# A nanobody against TonB

The target is the protein TonB from Aureibacter tunicatorum.

Target sequence: MMILLGLNATFSFAQNGEKAKRKYKIRDNEKVYFRPDERPTYKDGRKAYFSELSRSLNYPIKARRFGIDGRVLVEVLLDEHGNIYGTEILEGPGYGLNEEAERVVLKIKGWLPAKENNEPVKSSIIIPVIFYLRK

Starting nanobody, numbered sequentially along the chain: QVQLQESGGGLVQPGGSLRLSCAASGLTISDAYGSWYRQAPGKERELVATTLGGDGITQYADSVKGRFTISRDNAKNTVSLQMNSLKPEDTAVYYCNLLNYAGGDVSDYWGQGTQVTVSS

Predicted complex (target, then binder):
């Protein structure tokens, strides 16, 4: 007497294996969008933002002393009003450059929030802060 | 898929000029920060020039300021480096870098490099 197991014939649909493109990460039980429908913008545009950033930077004494230049990548968390509520250093040479980059990024106000489905949302962006050592 | 195609390197005499180009596909350069880096043998890779937006601020290492000009052409989706008054000290492999600032996921793209050799 043979018992036929029909489980493989009657259950064939799982959720498809193709993942939707991610638009957000969960941080502290909240959606934080890195691919929103509308990215956050600076009120006076990107040129004005990076002009203000460059003007505001102080070259740290340790970095100057050791001849260190380079790029700091700062992840910036923006709330639904465009206020910065967090930062994280993703990459940087150290020697005080990381801390100086973070200080200036936090100082500069004027971001407009990201939108998802035409609603303001929390978002993240990455700001490159460039240090060129002058002689 | 994002691809960066560098071109324009070569051998040149001191005082000469070269123009490097970085053509991007799969990425719109108007949404990215563009940079050129270089690496001489036995040295760490160093940042040479950066363009921070379409009509944005350009920044240069002191060693190349006044001699090199970074530019972008959004219609051709290219970032270029005009190198004038070349010196033997400029000998290096030059790399194009594009950083997409979309947040969350760091989208940091590098070309394979193009050799620049300045010798008498």
């Amino acid at each position: 007497m043979m018992i036929l197991l029909g489980l493989n014939a009657t259950f064939s649909f799982a959720q498809n294996g193709e993942k939707a493109k991610r638009k957000y990460k969960i941080r502290d039980n909240e959606k934080v969008y890195f691919r929103p429908d509308e990215r956050p913008t600076y009120k006076d545009g990107r040129k004005a933002y990076f002009s203000e950033l460059s003007r505001s930077l102080n070259y740290p004494i340790k970095a100057r002393r050791f001849g260190i230049d380079g790029r700091v990548l700062v992840e910036v968390l923006l709330d639904e009003h465009g206020n910065i509520y967090g930062t994280e250093i993703l990459e940087g040479p150290g020697y005080g450059l990381n801390e100086e980059a973070e200080r200036v990024v936090l100082k500069i106000k004027g971001w407009l929030p990201a939108k998802e489905n035409n609603e303001p949302v929390k978002s993240s962006i990455i700001i490159p802060v460039i240090f060129y050592l002058r002689k | 898929q994002v691809q960066l195609q560098e071109s324009g390197g070569g051998l040149v005499q001191p005082g000469g000029s070269l123009r490097l180009s970085c053509a991007a596909s799969g990425l719109t350069i108007s949404d990215a920060y563009g940079s050129w880096y270089r690496q001489a043998p036995g040295k760490e890779r160093e940042l040479v020039a950066t363009t921070l937006g379409g009509d944005g601020i350009t920044q240069y290492a002191d060693s190349v300021k006044g001699r090199f000009t970074i530019s972008r052409d959004n219609a051709k989706n290219t970032v270029s480096l005009q190198m004038n008054s070349l010196k033997p000290e400029d000998t290096a492999v030059y790399y194009c870098n594009l950083l997409n600032y979309a947040g969350g996921d760091v989208s940091d793209y590098w070309g394979q490099g193009t050799q620049v050799t300045v010798s008498s």

Every structure and effect described here was computed, and none rests on a binding measurement.

## CDR3 and the neighbouring loops

The first round made three swaps in the binder's CDR3: Asn97 to Arg, Gly103 to Ile and Gly104 to Glu. Asn97 had hydrogen-bonded to the target's Arg71, Gly103 had grazed its Phe34, Ser124 and Ile126, and the Gly104 backbone had bonded to its Lys25. The set was predicted to weaken binding greatly, and no reliable pose emerged. Arginine facing arginine, or lost glycine flexibility, may have been responsible.

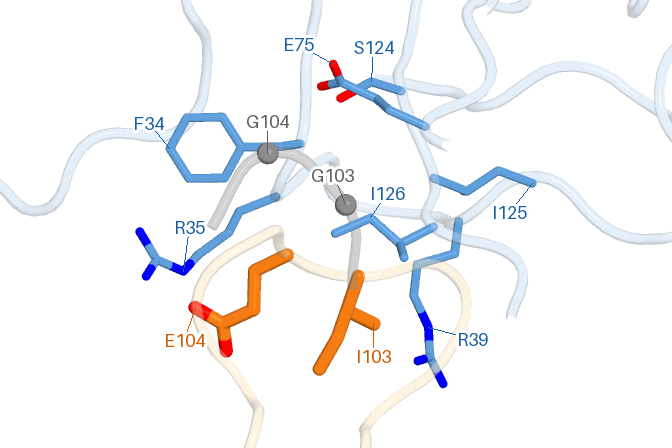
Gly104 to Glu and Gly103 to Ile, laid onto the earlier pose near the target's Phe34, Arg35 and Ile126, with old side chains gray, new ones orange and target residues blue. Only one of the repeated predictions is pictured each time, with dashes for its possible hydrogen bonds; the text goes by what most predictions agree on, which may be fewer bonds.

Next came Asp105 to Glu, at a CDR3 position that brushed the target's Lys25 and Ile126. It was predicted to be harmless but no help, and was not kept. Glutamate only skimmed the target's Lys25 and Phe34, so the same charge on a longer arm apparently added little.

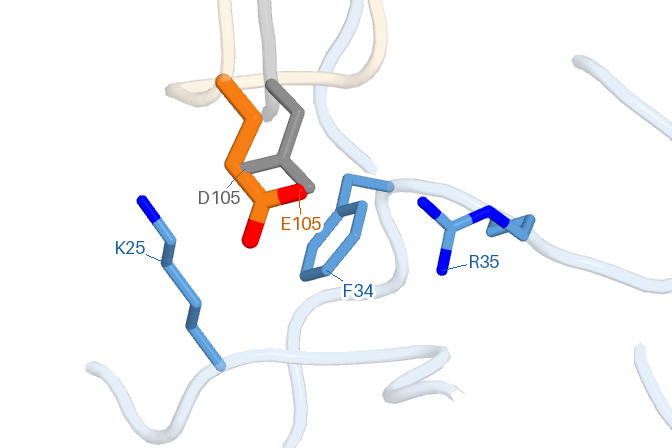
Asp105 to Glu, with the target's Lys25, Phe34 and Arg35.

Round three combined Asp31 to Tyr in CDR1, Ile57 to Leu in CDR2 and Asp105 to Tyr. Asp31 had formed a salt bridge with the target's Arg39, Ile57 had rested on its Phe50, and Asp105 had made only glancing contact. The variant came out far behind in the prediction and could not be placed with confidence. Removing two acids may have suited this basic surface poorly.

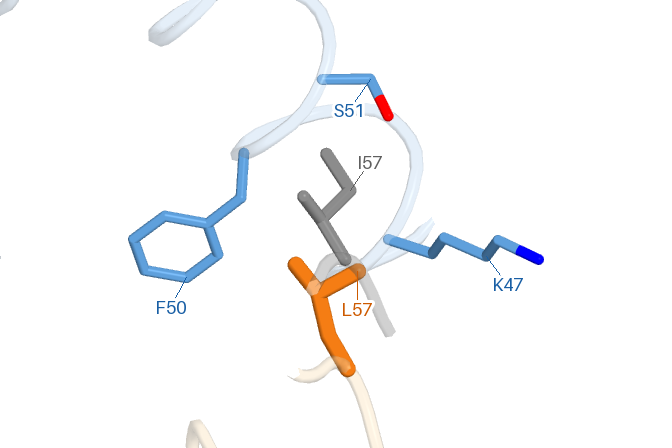
Ile57 to Leu, with the target's Lys47, Phe50 and Ser51.

## CDR1 and the target's Phe50

We then had Tyr33 to His, in a CDR1 side chain that lay against the target's Arg46, Phe50 and Pro128. This was predicted to be very harmful, and the pose became uncertain. A smaller, more polar ring probably suited that largely nonpolar patch less well.

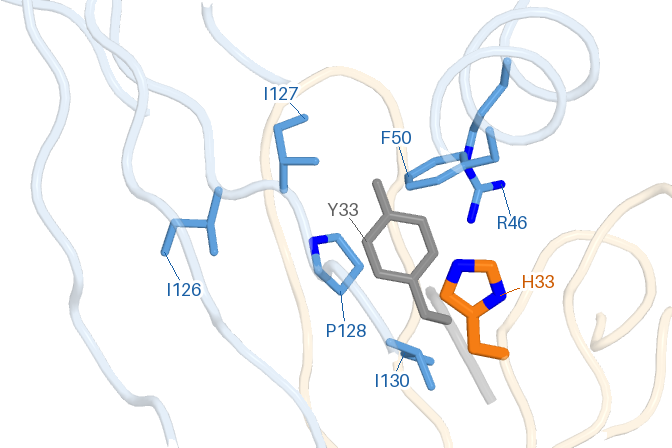
Tyr33 to His, with the target's Arg46, Phe50 and Pro128.

Round five changed the same ring, with the same contacts, by Tyr33 to Trp. The result was inferior by the score, though less drastically, and again lacked a dependable pose. Tryptophan may have been too bulky for the space.

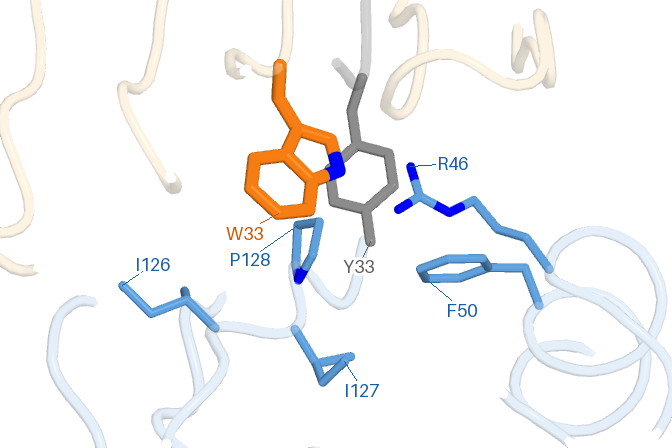
Tyr33 to Trp, with the target's Arg46, Phe50 and Pro128.

## Charged and peripheral positions

In round six the swap was Asp108 to Tyr. This CDR3 aspartate had a salt bridge to the target's Arg71, but also sat near its like-charged Glu91. The change was predicted to weaken binding. Tyrosine leaned on the target's Leu73 and Glu91 and bonded to its Leu90 backbone, while the binder's Ser35 picked up a hydrogen bond to the target's Arg71. The salt bridge was seemingly worth more than these gains.

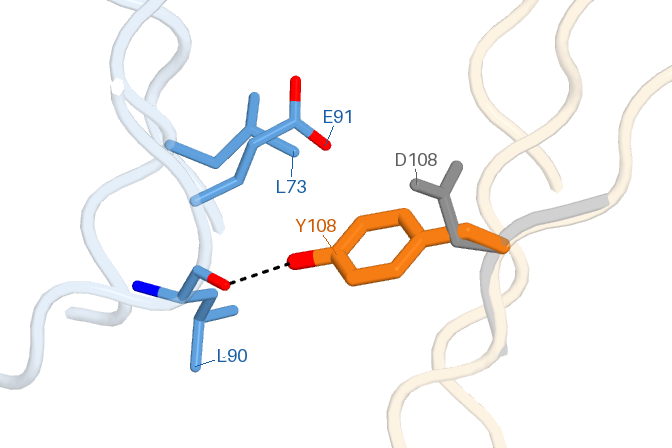
Asp108 to Tyr, with the old binder laid onto the new pose beside the target's Leu73, Leu90 and Glu91.

Round seven paired Thr28 to Glu, at a CDR1 position without steady contact, with Asp105 to Glu at the lightly engaged CDR3 site. The pair came out behind in the prediction. Glu28 found no partner, and Glu105 just brushed the target's Lys25. Since Glu105 alone had been neutral, suspicion fell on Glu28 or the combination, but the contacts offered no explanation.

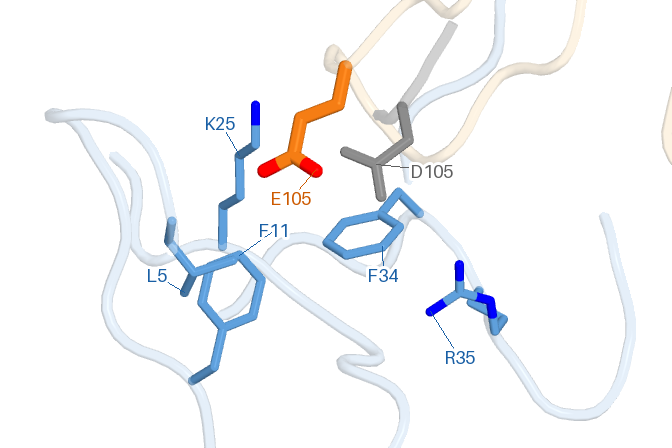
Asp105 to Glu, with the target's Lys25, Phe34 and Arg35.

## CDR2 and the tip of CDR3

Round eight brought Thr50 to Asn and Ile57 to Lys in CDR2, with Val106 to Thr in CDR3. Thr50 had grazed the target's Ile130 and Tyr132, Ile57 had met its Phe50, and Val106 its Leu90. Binding was predicted to weaken sharply, with no trustworthy pose. All three swaps added polarity beside nonpolar groups, a plausible shared cause.

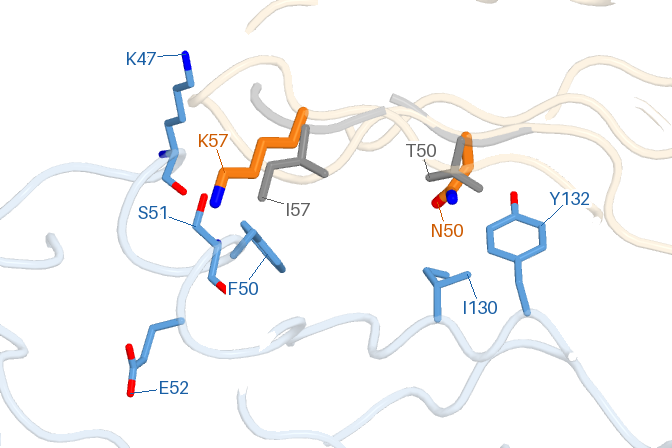
Ile57 to Lys and Thr50 to Asn, laid onto the earlier pose near the target's Phe50, Ile130 and Tyr132.

Asp55 to Asn, Gly104 to Val and Asp105 to Glu followed. The binder's Asp55, in CDR2, had lightly touched the target's Lys47, while Gly104 bonded to its Lys25 and Asp105 brushed it. By the score this variant was far inferior, and its placement was unresolved. Losing a charge or crowding the glycine turn could each have contributed.

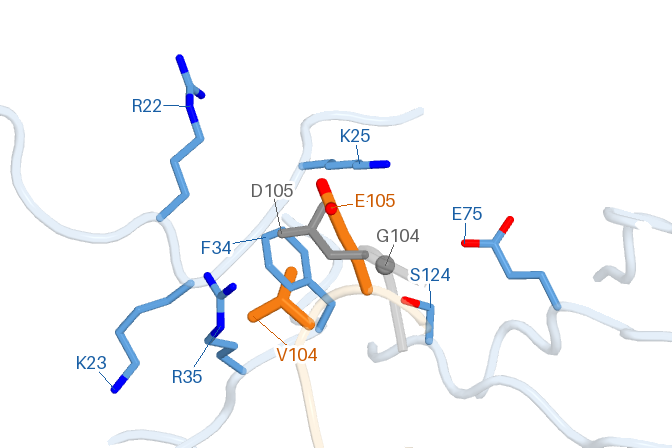
Gly104 to Val and Asp105 to Glu, laid onto the earlier pose near the target's Lys25, Phe34 and Arg35.

Round ten tried Ile57 to Met and Gly104 to Met, at the binder's contacts with the target's Phe50 and Lys25 respectively. They were predicted to be very harmful, leaving no credible pose. Position 104 may need glycine's backbone freedom, although it was never changed alone.

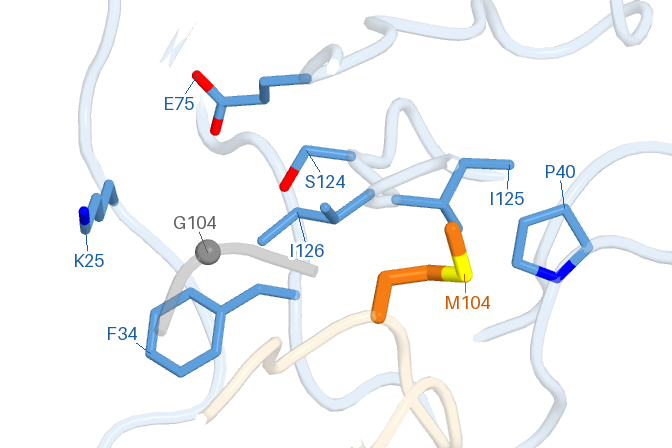
Gly104 to Met, laid onto the earlier pose near the target's Lys25, Phe34 and Ser124.

## Around the target's Pro128

Round eleven made the swap Tyr33 to Leu, replacing the ring that touched the target's Arg46, Phe50 and Pro128. It was predicted to strengthen binding and became the working design. Leucine retained only the Pro128 contact. The binder's Leu99 gained contact with the target's Arg71, and its Gly104 lost the bond to the target's Lys25. A compact nonpolar side chain may have eased the fit in this pose, but the contacts did not clearly explain the gain.

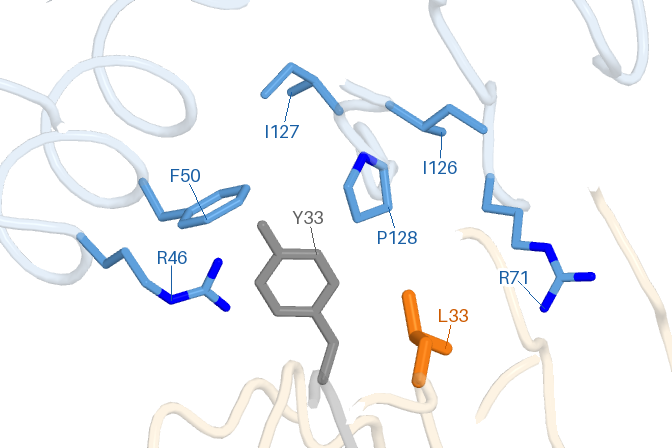
Tyr33 to Leu, with the target's Arg46, Phe50 and Pro128.

On that background came Ile57 to Ser, Gly103 to Asp and Val106 to Leu. Ile57 now lay against the target's Arg46 and Lys47, Gly103 grazed its Phe34, and Val106 touched its Leu73. The trio came out behind in the prediction and was dropped. Asp103 formed a salt bridge with the target's Arg35, and Leu106 additionally reached its Ile126. However, Ser57 made no steady contact, and the binder's Leu52 lost its backbone bond to the target's Arg46. The CDR2 losses perhaps outweighed the CDR3 gains.

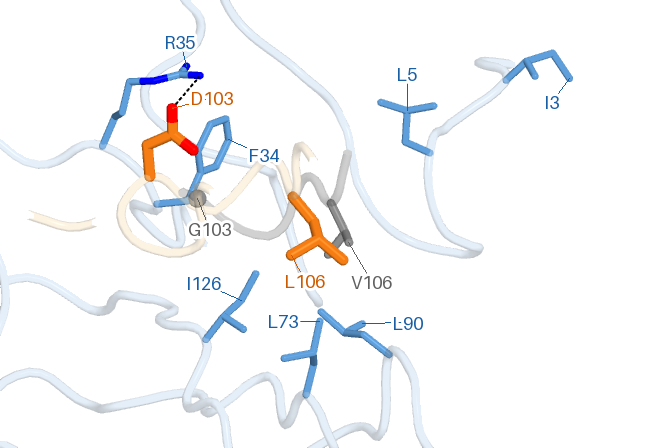
Val106 to Leu and Gly103 to Asp, with the target's Arg35, Leu73 and Ile126.

Round thirteen joined Gly53 to Pro in CDR2 with Tyr101 to Trp and Asp105 to Glu in CDR3. Gly53 had skimmed the target's Arg46, Tyr101 had rested on its Ile126 and Pro128, and Asp105 had no steady partner. Together they were predicted to be helpful, and all entered the working design.

The pose shifted. Trp101 settled among the target's Arg46, Tyr49, Phe50, Trp111, Ile127 and Pro128. Pro53 met the target's Arg46 and Phe50, and Glu105 touched its Phe34 and formed a salt bridge with its Arg35. The binder's Asp31 replaced its Asp55 as salt-bridge partner of the target's Arg46, and its Ala49 and Thr50 engaged the target's Tyr132. Filling an aromatic pocket was an attractive explanation, though no swap could be credited individually.

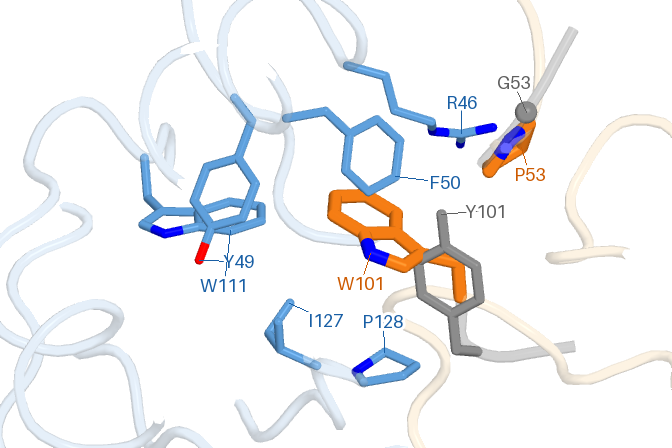
Tyr101 to Trp and Gly53 to Pro, with the old binder laid onto the new pose beside the target's Arg46, Tyr49, Phe50 and Trp111.

Then came Leu33 to Tyr, where the leucine now touched the target's Pro128 and Ile130. The reversal was superior by the score and was kept. Tyrosine held both contacts, added the target's Phe50 and hydrogen-bonded to its Pro128 backbone. The shifted pose apparently gave the ring and hydroxyl a better fit than before.

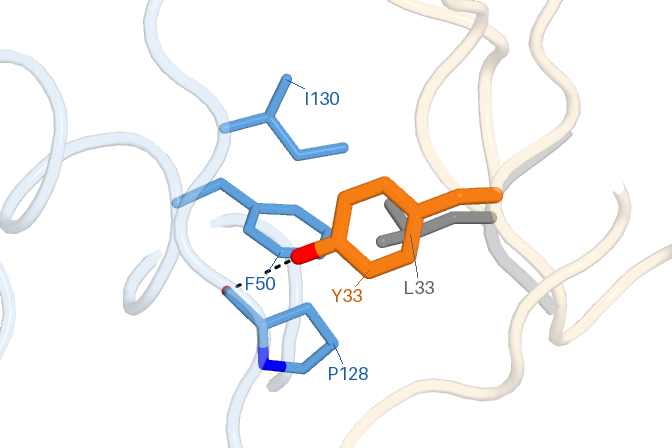
Leu33 to Tyr, with the target's Phe50, Pro128 and Ile130.

Round fifteen combined Gly54 to Val in CDR2 with Leu99 to Phe in CDR3. Gly54 had brushed the target's Arg46, and Leu99 had contacted its Arg71, Leu73 and Pro128. The pair came out ahead in the prediction and joined the working design. Val54 lay against the target's Arg46, Lys47 and Phe50, while Phe99 covered its Leu73, Ile126 and Pro128. Backbone bonds appeared from the binder's Pro53 and Trp101 to the target's Arg46 and Arg39 respectively, although the binder's Ala102 lost one to the target's Ile126. More nonpolar surface was probably buried, by either swap or both.

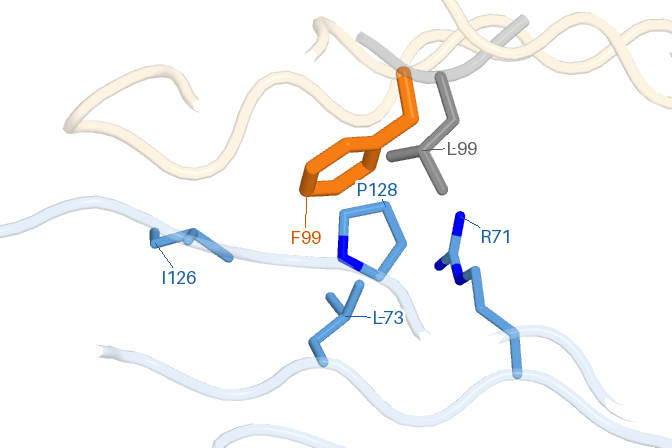
Leu99 to Phe, with the target's Arg71, Leu73, Ile126 and Pro128.

Round sixteen tested Phe99 to Arg, replacing the ring on the target's Leu73, Ile126 and Pro128. It was predicted to weaken binding severely, and no convincing pose remained. A positive charge on a greasy patch, close to the target's Arg71, was the likely trouble.

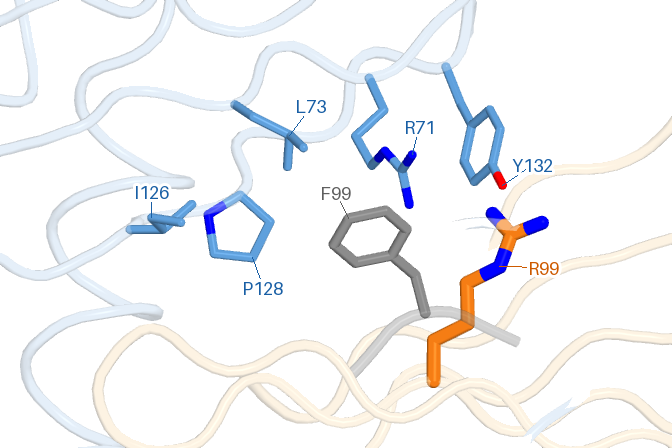
Phe99 to Arg, with the target's Arg71, Leu73, Ile126 and Pro128.

## The whole interface

The best design came from round fifteen. It differed from the start by Pro53, Val54, Phe99, Trp101 and Glu105, and came out far ahead in the prediction, with a confidently modelled interface.

Final sequence: QVQLQESGGGLVQPGGSLRLSCAASGLTISDAYGSWYRQAPGKERELVATTLPVDGITQYADSVKGRFTISRDNAKNTVSLQMNSLKPEDTAVYYCNLFNWAGGEVSDYWGQGTQVTVSS

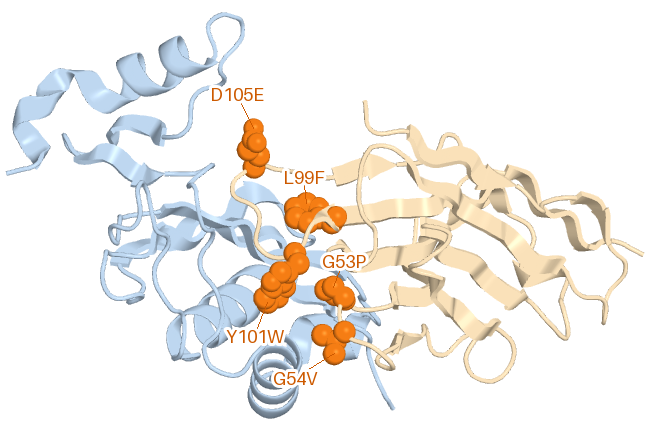
The final complex, with the target pale blue, the binder pale orange and side chains that differ from the start as orange spheres.

So what did this target want? The predictions favored an aromatic core in the binder: Trp101 beside the target's Tyr49, Phe50 and Trp111, Phe99 over its Leu73, Ile126 and Pro128, and, in the final pose, Tyr33 bonded to its Pro128 backbone. The binder's compact, nonpolar Pro53 and Val54 covered the target's Phe50, while its Leu47, Thr50, Gln59 and Ala61 surrounded the target's Tyr132.

Around that core, the favored design set the binder's Asp31, Glu105 and Asp108 against the target's Arg46, Arg35 and Arg71 respectively, with the binder's Asn97 also bonding to that last arginine.

The predictions argued against arginine at binder position 99 and, in the starting pose, against histidine or tryptophan at 33 and tyrosine at 108. Replacing the binder's Ile57 or Gly104 also looked risky, though that evidence came only from combined swaps.